Scientist: The target is an aminomethyltransferase folate-binding domain-containing protein from Actinomycetota: MDVAARPRAFVRVAGPDARDYLQRMVSNDVDVLAVGASCPALLLTAKARLIAPVVVWRRGEDDYLLFTEPELGDAVRTQLTRMRLRAQCEIEAEEHESALVFGGEGVATDFPGAVEVLDAGLEPTLDEEELELRRIEAGVPRWGRELDERVLPAEAGLDETHISFTKGCYPGQEPVARLHYRGHVNRKLRVVELDDDATVERVTSTARRPDGTVVALAYVRT

The starting binder is an 84-residue minibinder: MSEEEEELKFKARFLFDMLLKKAARPAKSSEEAEAIFEAFGELAAESPLFEEFALQYAKNHGYPVSKLERAFERARRRHHHHHH

Predicted starting complex, target first:
């Protein structure tokens, strides 16, 4: 069992309208979550600009905890608060310690082969460099490297994991659906091996393996 | 259409969807409905574009507009008093 420290920001959404409110605000299907279940999702602007990738965890019947990247917590909280209107739910930041655990039990998350475990005081067995190698090899995008507000979800592969194309309305749905059903992207995030012969338009992250080879995340023309 | 305009359309749709859910549960609904109409009025007072979108949406979906118009009128009166 490998353990890595992975700080997150957390936003609670709780109350009688929490489920319905989150279903209307995020790109994935929250209505199907049983208590204890989670899914990845996107918070988008009305024109489908990326605000934040999140993990939505249904912690209780009317109690949801959203996990996001540490620098995005305030953006998530602010967006959910200002769009709440008269939905009967409370929206508050929470503070938690978080670790990624490989081969254990925890909250299902946006990192293949790992779960998130909160407030357990686990000692890391992986350092930052080792985790970064795993992230890049798994193709997991990161805010400030692969993702910013200008990246289309489909360019980063988030449409495959973070978006339901069969759910009801959420902000940004129309451009996202149009691209999915009637369009295509001109570039796509890929895991690549770097060498002298590789032609890659935009490298966003790199890591060196123990054998000296270099793996990268890069946007490649399609 | 700008981000602001698309967002106002989403807010109008969201408030109408909340009214529809309230109509499906009438025993709990009078105070909730008034709160929703108050929210319509507040947004319309801040943005004439919101009022336009809300009235157009109501017209397109056959919703009676009289309660909306009263909420808009009440909010305009409050808006004037608070800014003077």
């Amino acid at each position: 069992m490998d353990v890595a420290a992975r700080p997150r920001a957390f936003v609670r959404v709780a109350g009688p309208d929490a489920r319905d409110y989150l279903q209307r605000m995020v790109s994935n299907d929250v209505d199907v979550l049983a208590v204890g279940a989670s899914c990845p999702a996107l918070l988008l602007t009305a024109k489908a600009r990326l605000i934040a990738p999140v993990v939505v965890w249904r912690r209780g019947e009317d109690d949801y905890l959203l996990f996001t990247e540490p620098e995005l917590g305030d953006a998530v909280r602010t967006q959910l608060t200002r769009m709440r209107l008269r939905a009967q739910c409370e929206i508050e930041a929470e503070e938690h310690e978080s670790a990624l655990v490989f081969g254990g039990e925890g909250v299902a998350t946006d990192f293949p082969g790992a779960v998130e475990v909160l407030d357990a005081g686990l000692e890391p067995t992986l350092d930052e460099e080792e985790l970064e190698l795993r992230r890049i090899e798994a193709g997991v995008p990161r805010w400030g490297r692969e993702l910013d507000e200008r990246v289309l979800p489909a360019e980063a592969g988030l449409d495959e994991t973070h978006i339901s194309f069969t759910k009801g309305c959420y902000p940004g749905q129309e451009p996202v659906a149009r691209l999915h059903y009637r369009g295509h992207v001109n570039r796509k995030l890929r895991v690549v091996e770097l060498d002298d012969d590789a032609t890659v338009e935009r490298v966003t992250s790199t890591a060196r393996r123990p054998d000296g080879t270099v793996v990268a995340l890069a946007y490649v023309r399609t | 259409m700008s981000e602001e305009e698309e967002e106002l359309k989403f807010k109008a749709r969201f408030l109408f969807d909340m009214l529809l859910k309230k109509a499906a549960r009438p025993a709990k609904s009078s105070e909730e409905a008034e709160a929703i109409f108050e929210a319509f009025g507040e947004l319309a007072a801040e943005s004439p574009l919101f009022e336009e979108f809300a009235l157009q949406y109501a017209k397109n979906h056959g919703y009676p507009v009289s309660k909306l118009e009263r909420a808009f009128e009440r909010a305009r009166r409050r808006h004037h008093h608070h800014h003077h």

Where do they meet?

Colleague: The binder's first helix lies across the target's R24, M83, L85 and loops around K47 and P171, while its second helix meets target R86. Every structure and outcome here is computed rather than measured.

Scientist: The opening round makes E6L, M18L and I36V. Binder E6 rests on target A46 and K47, M18 lies against target R86 and A87, and I36 grazes that arginine. Is binding worse or better?

Colleague: Predicted binding is about unchanged, so the starting design stays the current lead. All three replacements keep the same partners, which may explain it.

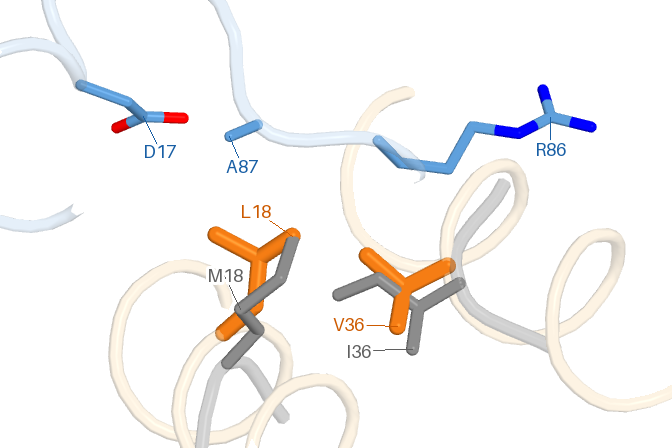
M18L and I36V near target D17, R86 and A87, with old side chains gray, new ones orange and target residues blue. These views use one predicted model apiece and draw its polar contacts as dashes; a bond that most other predictions lack is treated as absent in the text.

Scientist: Are F10L and E42W harmful or helpful? Binder F10 sits against target M83, Y170 and P171, and E42 forms a salt bridge with target R86.

Colleague: Roughly neutral in the prediction, and neither is kept. L10 touches target A46 and P171, and W42 has no lasting partner. Binder F14 picks up target M25, M83 and P171, perhaps offsetting the losses.

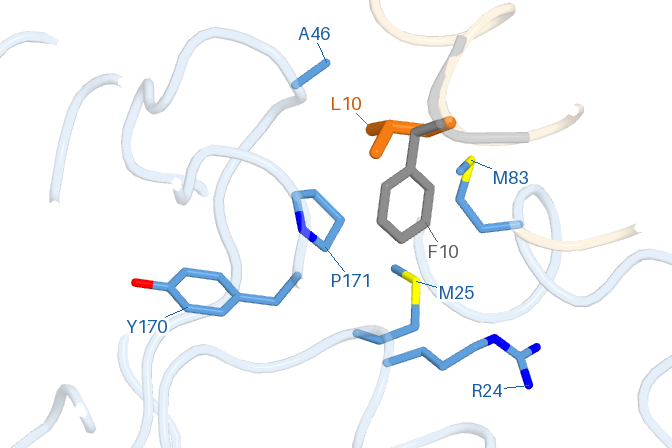
F10L with target R24, M25, A46, M83, Y170 and P171.

Scientist: Is S2T with M18L and A35D an improvement? Binder S2 brushes target K47, M18 lies on target R86 and A87, and A35 has a backbone hydrogen bond to that arginine.

Colleague: Yes, a predicted improvement, and it becomes the current lead. T2 still only brushes the lysine, L18 rests on target R86, and D35 forms a salt bridge with it. That charge pair is a plausible cause, though no mutation is isolated.

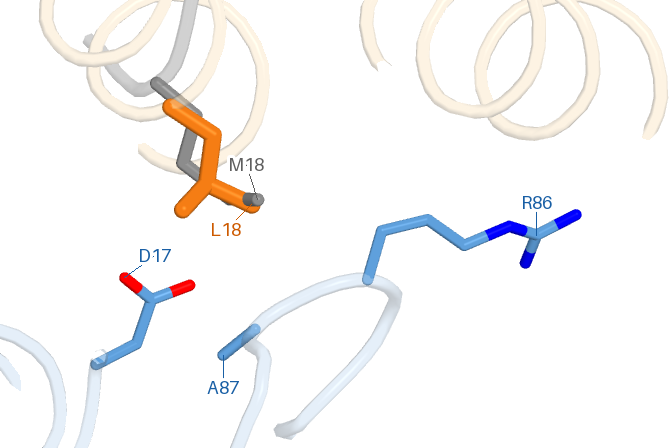
M18L beside target D17, R86 and A87.

Scientist: Do A23S and E32Q tend to improve or spoil binding? Binder A23 has no stable target contact, and E32 skims target Q88.

Colleague: They tend to improve predicted binding, and both carry forward. S23 stays clear of the target and Q32 skims the same glutamine, so the contacts don't explain it.

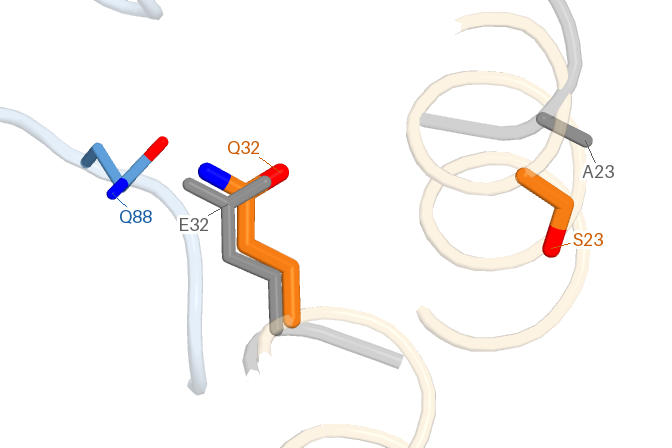
E32Q and A23S, shown with target Q88.

Scientist: Now E6L, L18E and K22H. Binder E6 lies on target A46 and K47, near target E174's like charge, and L18 covers target R86. Binder K22 pairs with target D17 and hydrogen-bonds to target Q88. Worse or better?

Colleague: Worse, by the prediction, so they are dropped. L6 keeps its packing, but H22 loses both partners and E18 sits near target D17 and D20. Adding an acid and removing a lysine probably suits that negative patch poorly.

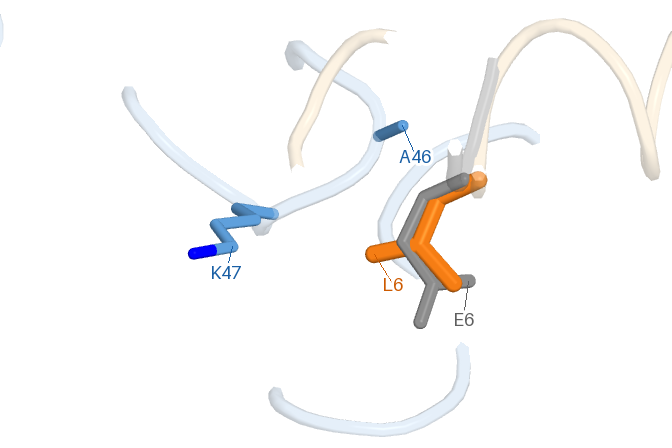
E6L against target A46 and K47.

Scientist: Do K11E, F14E and D35R harm or help? Binder K11 lies on target M83 and L85, close to positive R82. Binder F14 contacts target Y21, R24 and L85, and D35 pairs with target R86.

Colleague: They are predicted to be very harmful, and the current lead stands. No reliable binding arrangement emerges, so the new contacts are unknown. Burying a charge at 14 could be costly, as could facing target R86 with another arginine.

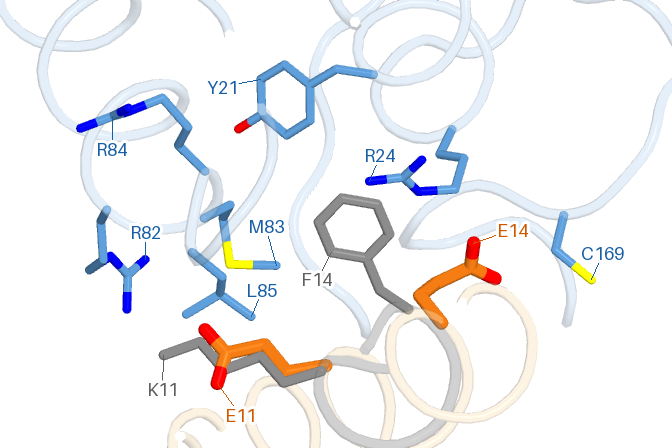
F14E and K11E among target Y21, R24, R82, M83 and L85.

Scientist: Would L18F with K22L improve on the current lead? Binder L18 rests on target R86, and K22 engages target D17 and Q88.

Colleague: No, it's a predicted step backward and isn't kept. F18 reaches both target R86 and A87, but L22 finds no partner. The extra packing may not repay the lysine's lost polar bonds.

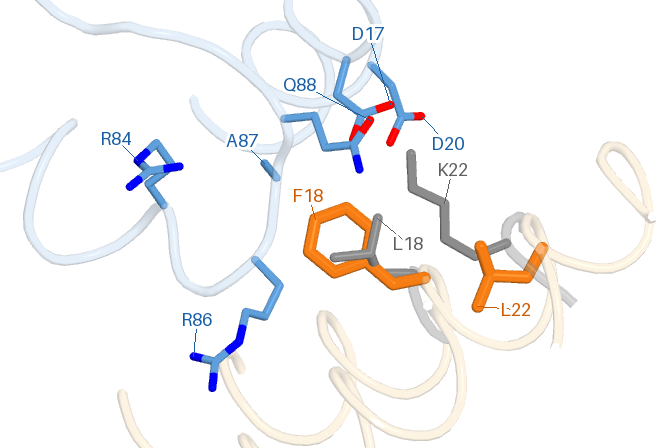
L18F and K22L near target D17, D20, R86, A87 and Q88.

Scientist: Do L18K and D35R improve binding or spoil it? Both original residues meet target R86, L18 by packing and D35 by a salt bridge.

Colleague: They spoil predicted binding badly and are discarded. K18 only grazes target D20, and R35 hydrogen-bonds to target Q88. Both give up target R86, plausibly through charge repulsion, although binder E38 now pairs with it.

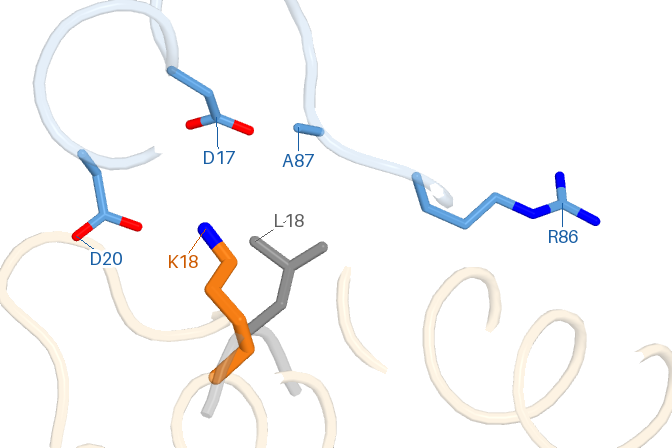
L18K with target D17, D20, R86 and A87.

Scientist: Is binding worse or better with R13A and D17I? Binder R13 leans on target C169, and the binder's own D17 both touches and forms a salt bridge with target R24.

Colleague: Far worse in the model, so the current lead remains. A13 only brushes target R24, while I17 lies against it without pairing with its charge. Binder E6 also loses its packing, suggesting that the original residues help seat the helix.

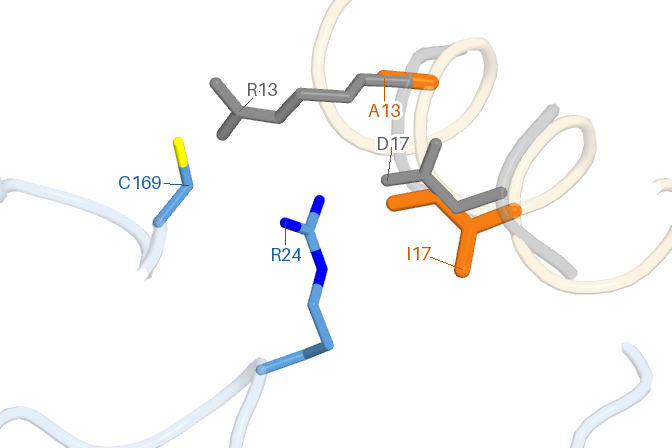
D17I and R13A with target R24 and C169.

Scientist: Are E6F, K22L and D35W harmful or helpful? Binder E6 contacts target A46 and K47, K22 bonds to target D17 and Q88, and D35 pairs with target R86.

Colleague: The prediction makes them very harmful, and none survives. F6 keeps the packing, L22 has no partner, and W35 lies on target R86 with a backbone hydrogen bond. Bulk seems a poor substitute for the lost salt bridges.

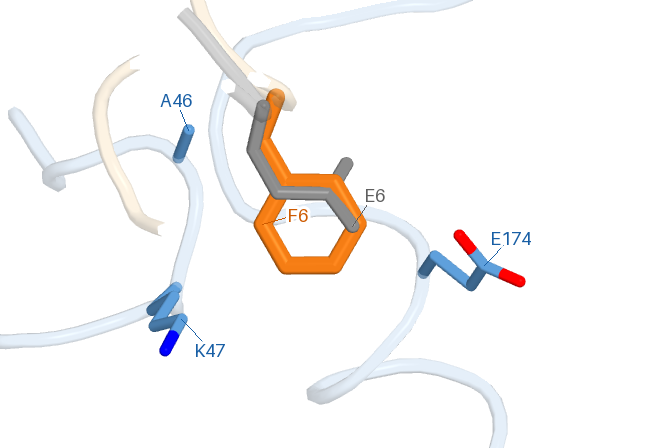
E6F near target A46, K47 and E174.

Scientist: Is E3D with F10L an improvement? Binder E3 hydrogen-bonds to target T45 and the backbone of K47, and F10 now nestles among target M25, M83, Y170 and P171.

Colleague: No, predicted binding falls back, and the pair is set aside. D3 trades those hydrogen bonds for a salt bridge with target K47, and L10 touches target A46, M83 and P171. F10L appeared earlier in a neutral pair, so the shorter acid is suspect, though the background differs.

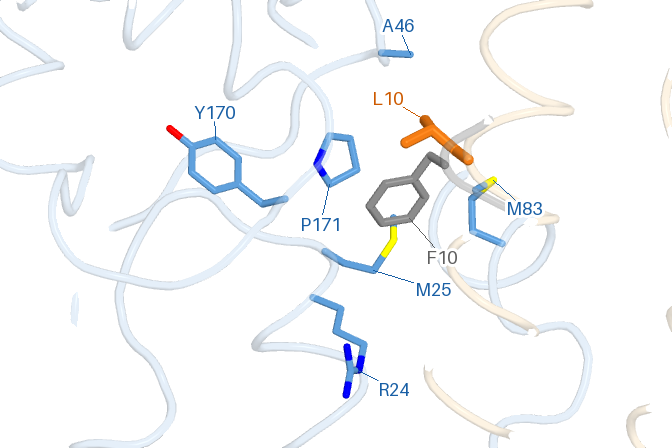
F10L amid target R24, M25, A46, M83, Y170 and P171.

Scientist: Do E6K, F14L and K22E tend to improve or spoil binding? Binder E6 adjoins target A46 and K47, F14 meets target Y21, R24 and L85, and K22 engages target D17 and Q88.

Colleague: They spoil it severely in the prediction and are rejected. The binder has no dependable placement. K6 would face target K47, and E22 would face target D17, so repulsion is plausible, but the effect of F14L can't be separated.

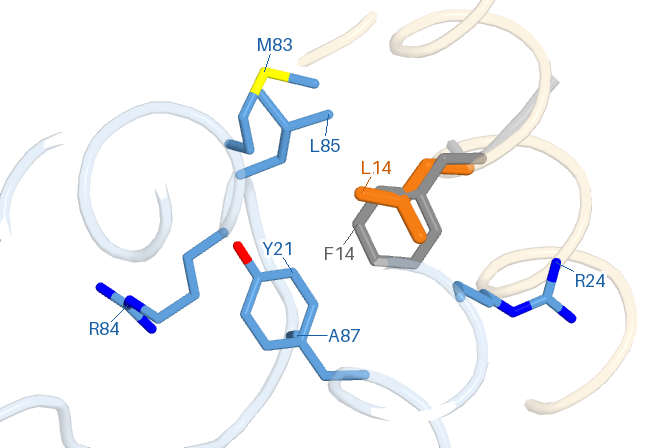
F14L laid onto the earlier design's pose, with target Y21, R24, M83, L85 and A87.

Scientist: Worse or better with E7N, F10T and L43F? Binder E7 pairs with target R82 and touches M83, F10 sits among target M25, M83, Y170 and P171, and L43 skims target L85.

Colleague: Far worse as modelled, with no trustworthy docking, so the current lead holds. Asparagine can't form the salt bridge, and threonine probably leaves much of the hydrophobic patch uncovered. Any of the three could contribute.

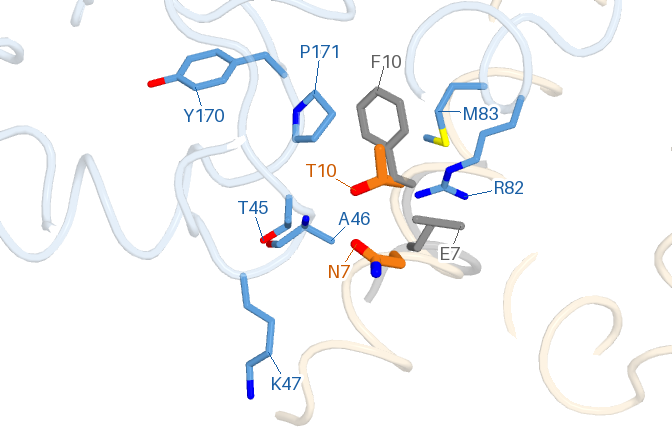
F10T and E7N laid onto the earlier design's pose, with target R82, M83, Y170 and P171.

Scientist: Do E6L, F14L and P64D harm or help? Binder E6 lies on target A46 and K47 near E174, F14 contacts target Y21, R24 and L85, and P64 sits in a loop without target contacts.

Colleague: They help predicted binding and form the current lead. L6 keeps its packing without the like charge near target E174, L14 touches target R24 and L85, and D64 makes no contact. Both leucines also appeared in variants that fared worse, so their benefit is uncertain and may depend on the accompanying mutations.

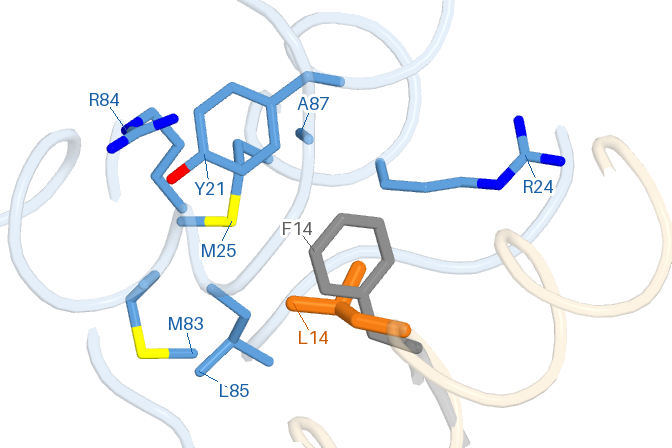
F14L among target Y21, R24, M25, M83, L85 and A87.

Scientist: Is A33I with N60A an improvement? Neither binder residue, in the second and third helices respectively, has a lasting target contact.

Colleague: Yes, a predicted improvement, and both are kept. Neither replacement engages the target, though binder L15 gains target R86 and L14 loses target L85. Alanine favors helices, so the binder's own fold may benefit, but the contacts give no clear explanation.

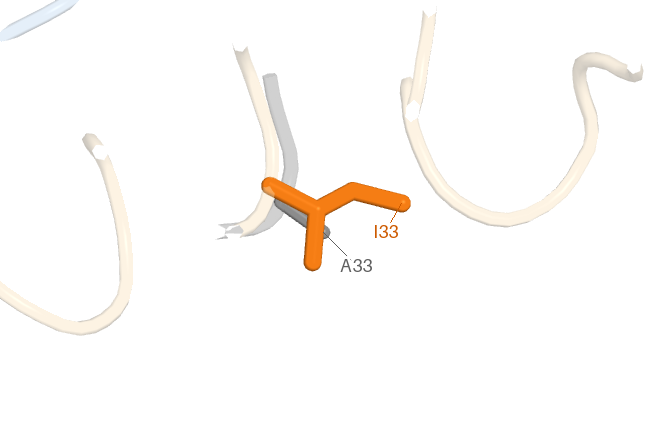
A33I, with no target residue close enough to draw.

Scientist: Do L20K and R76E improve or spoil binding? Neither binder L20 nor R76 holds on to the target.

Colleague: They seem to do neither in the prediction, and the current lead stays. Both replacements remain off the interface, which probably explains it.

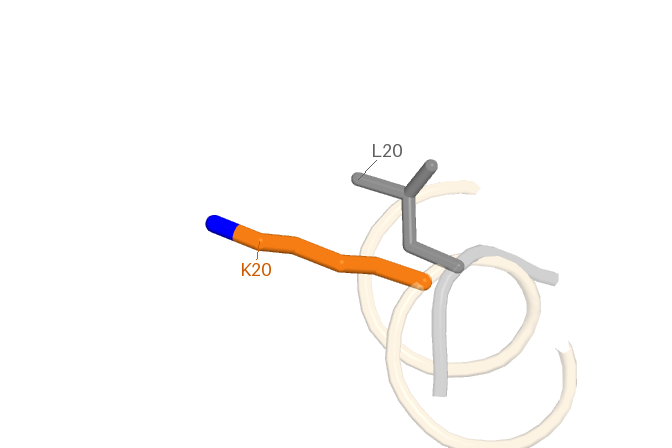
L20K, with no target residue near enough to show.

Scientist: Which design is best overall?

Colleague: The one carrying S2T, E6L, F14L, M18L, A23S, E32Q, A33I, A35D, N60A and P64D. It has a confidently modelled interface and far better predicted binding than the start: MTEEELELKFKARLLFDLLLKKSARPAKSSEQIEDIFEAFGELAAESPLFEEFALQYAKAHGYDVSKLERAFERARRRHHHHHH

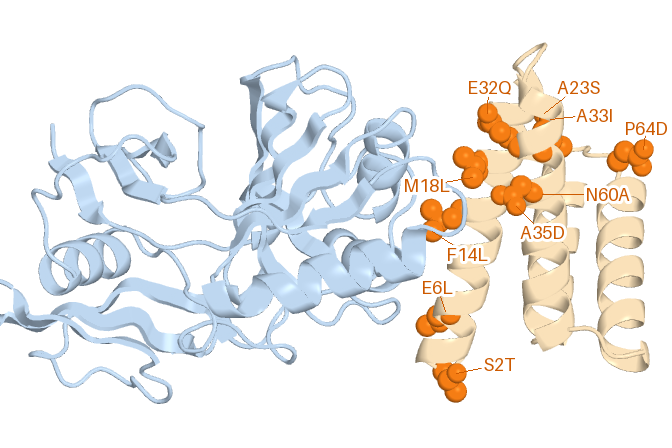
The final complex, with the target pale blue, the binder pale orange and side chains that differ from the start as orange spheres.

Scientist: What does this target want from a binder?

Colleague: The predictions favor a helix with hydrophobic side chains along its contact face. Binder F10 covers target C169, Y170 and P171, while leucines at 6, 14, 15 and 18 meet target A46, R24, L85 and R86. The binder's K11 and R13 add packing on target M83 and C169.

Around these, they favor complementary charges. Binder E3 reaches target T45, the K47 backbone and R49, binder E7 pairs with target R82, and binder D17 with target R24. Binder D35 and E42 meet target R86, though E42 looks more dispensable. Binder K21 and K22 serve the acidic patch at target D17 and D20.

They disfavor charges at binder 14 or 18, a small polar residue at 10, arginine or tryptophan at 35, and giving up K22 or the acids at 7 and 17. Because the mutations all came in groups, these preferences are inferences.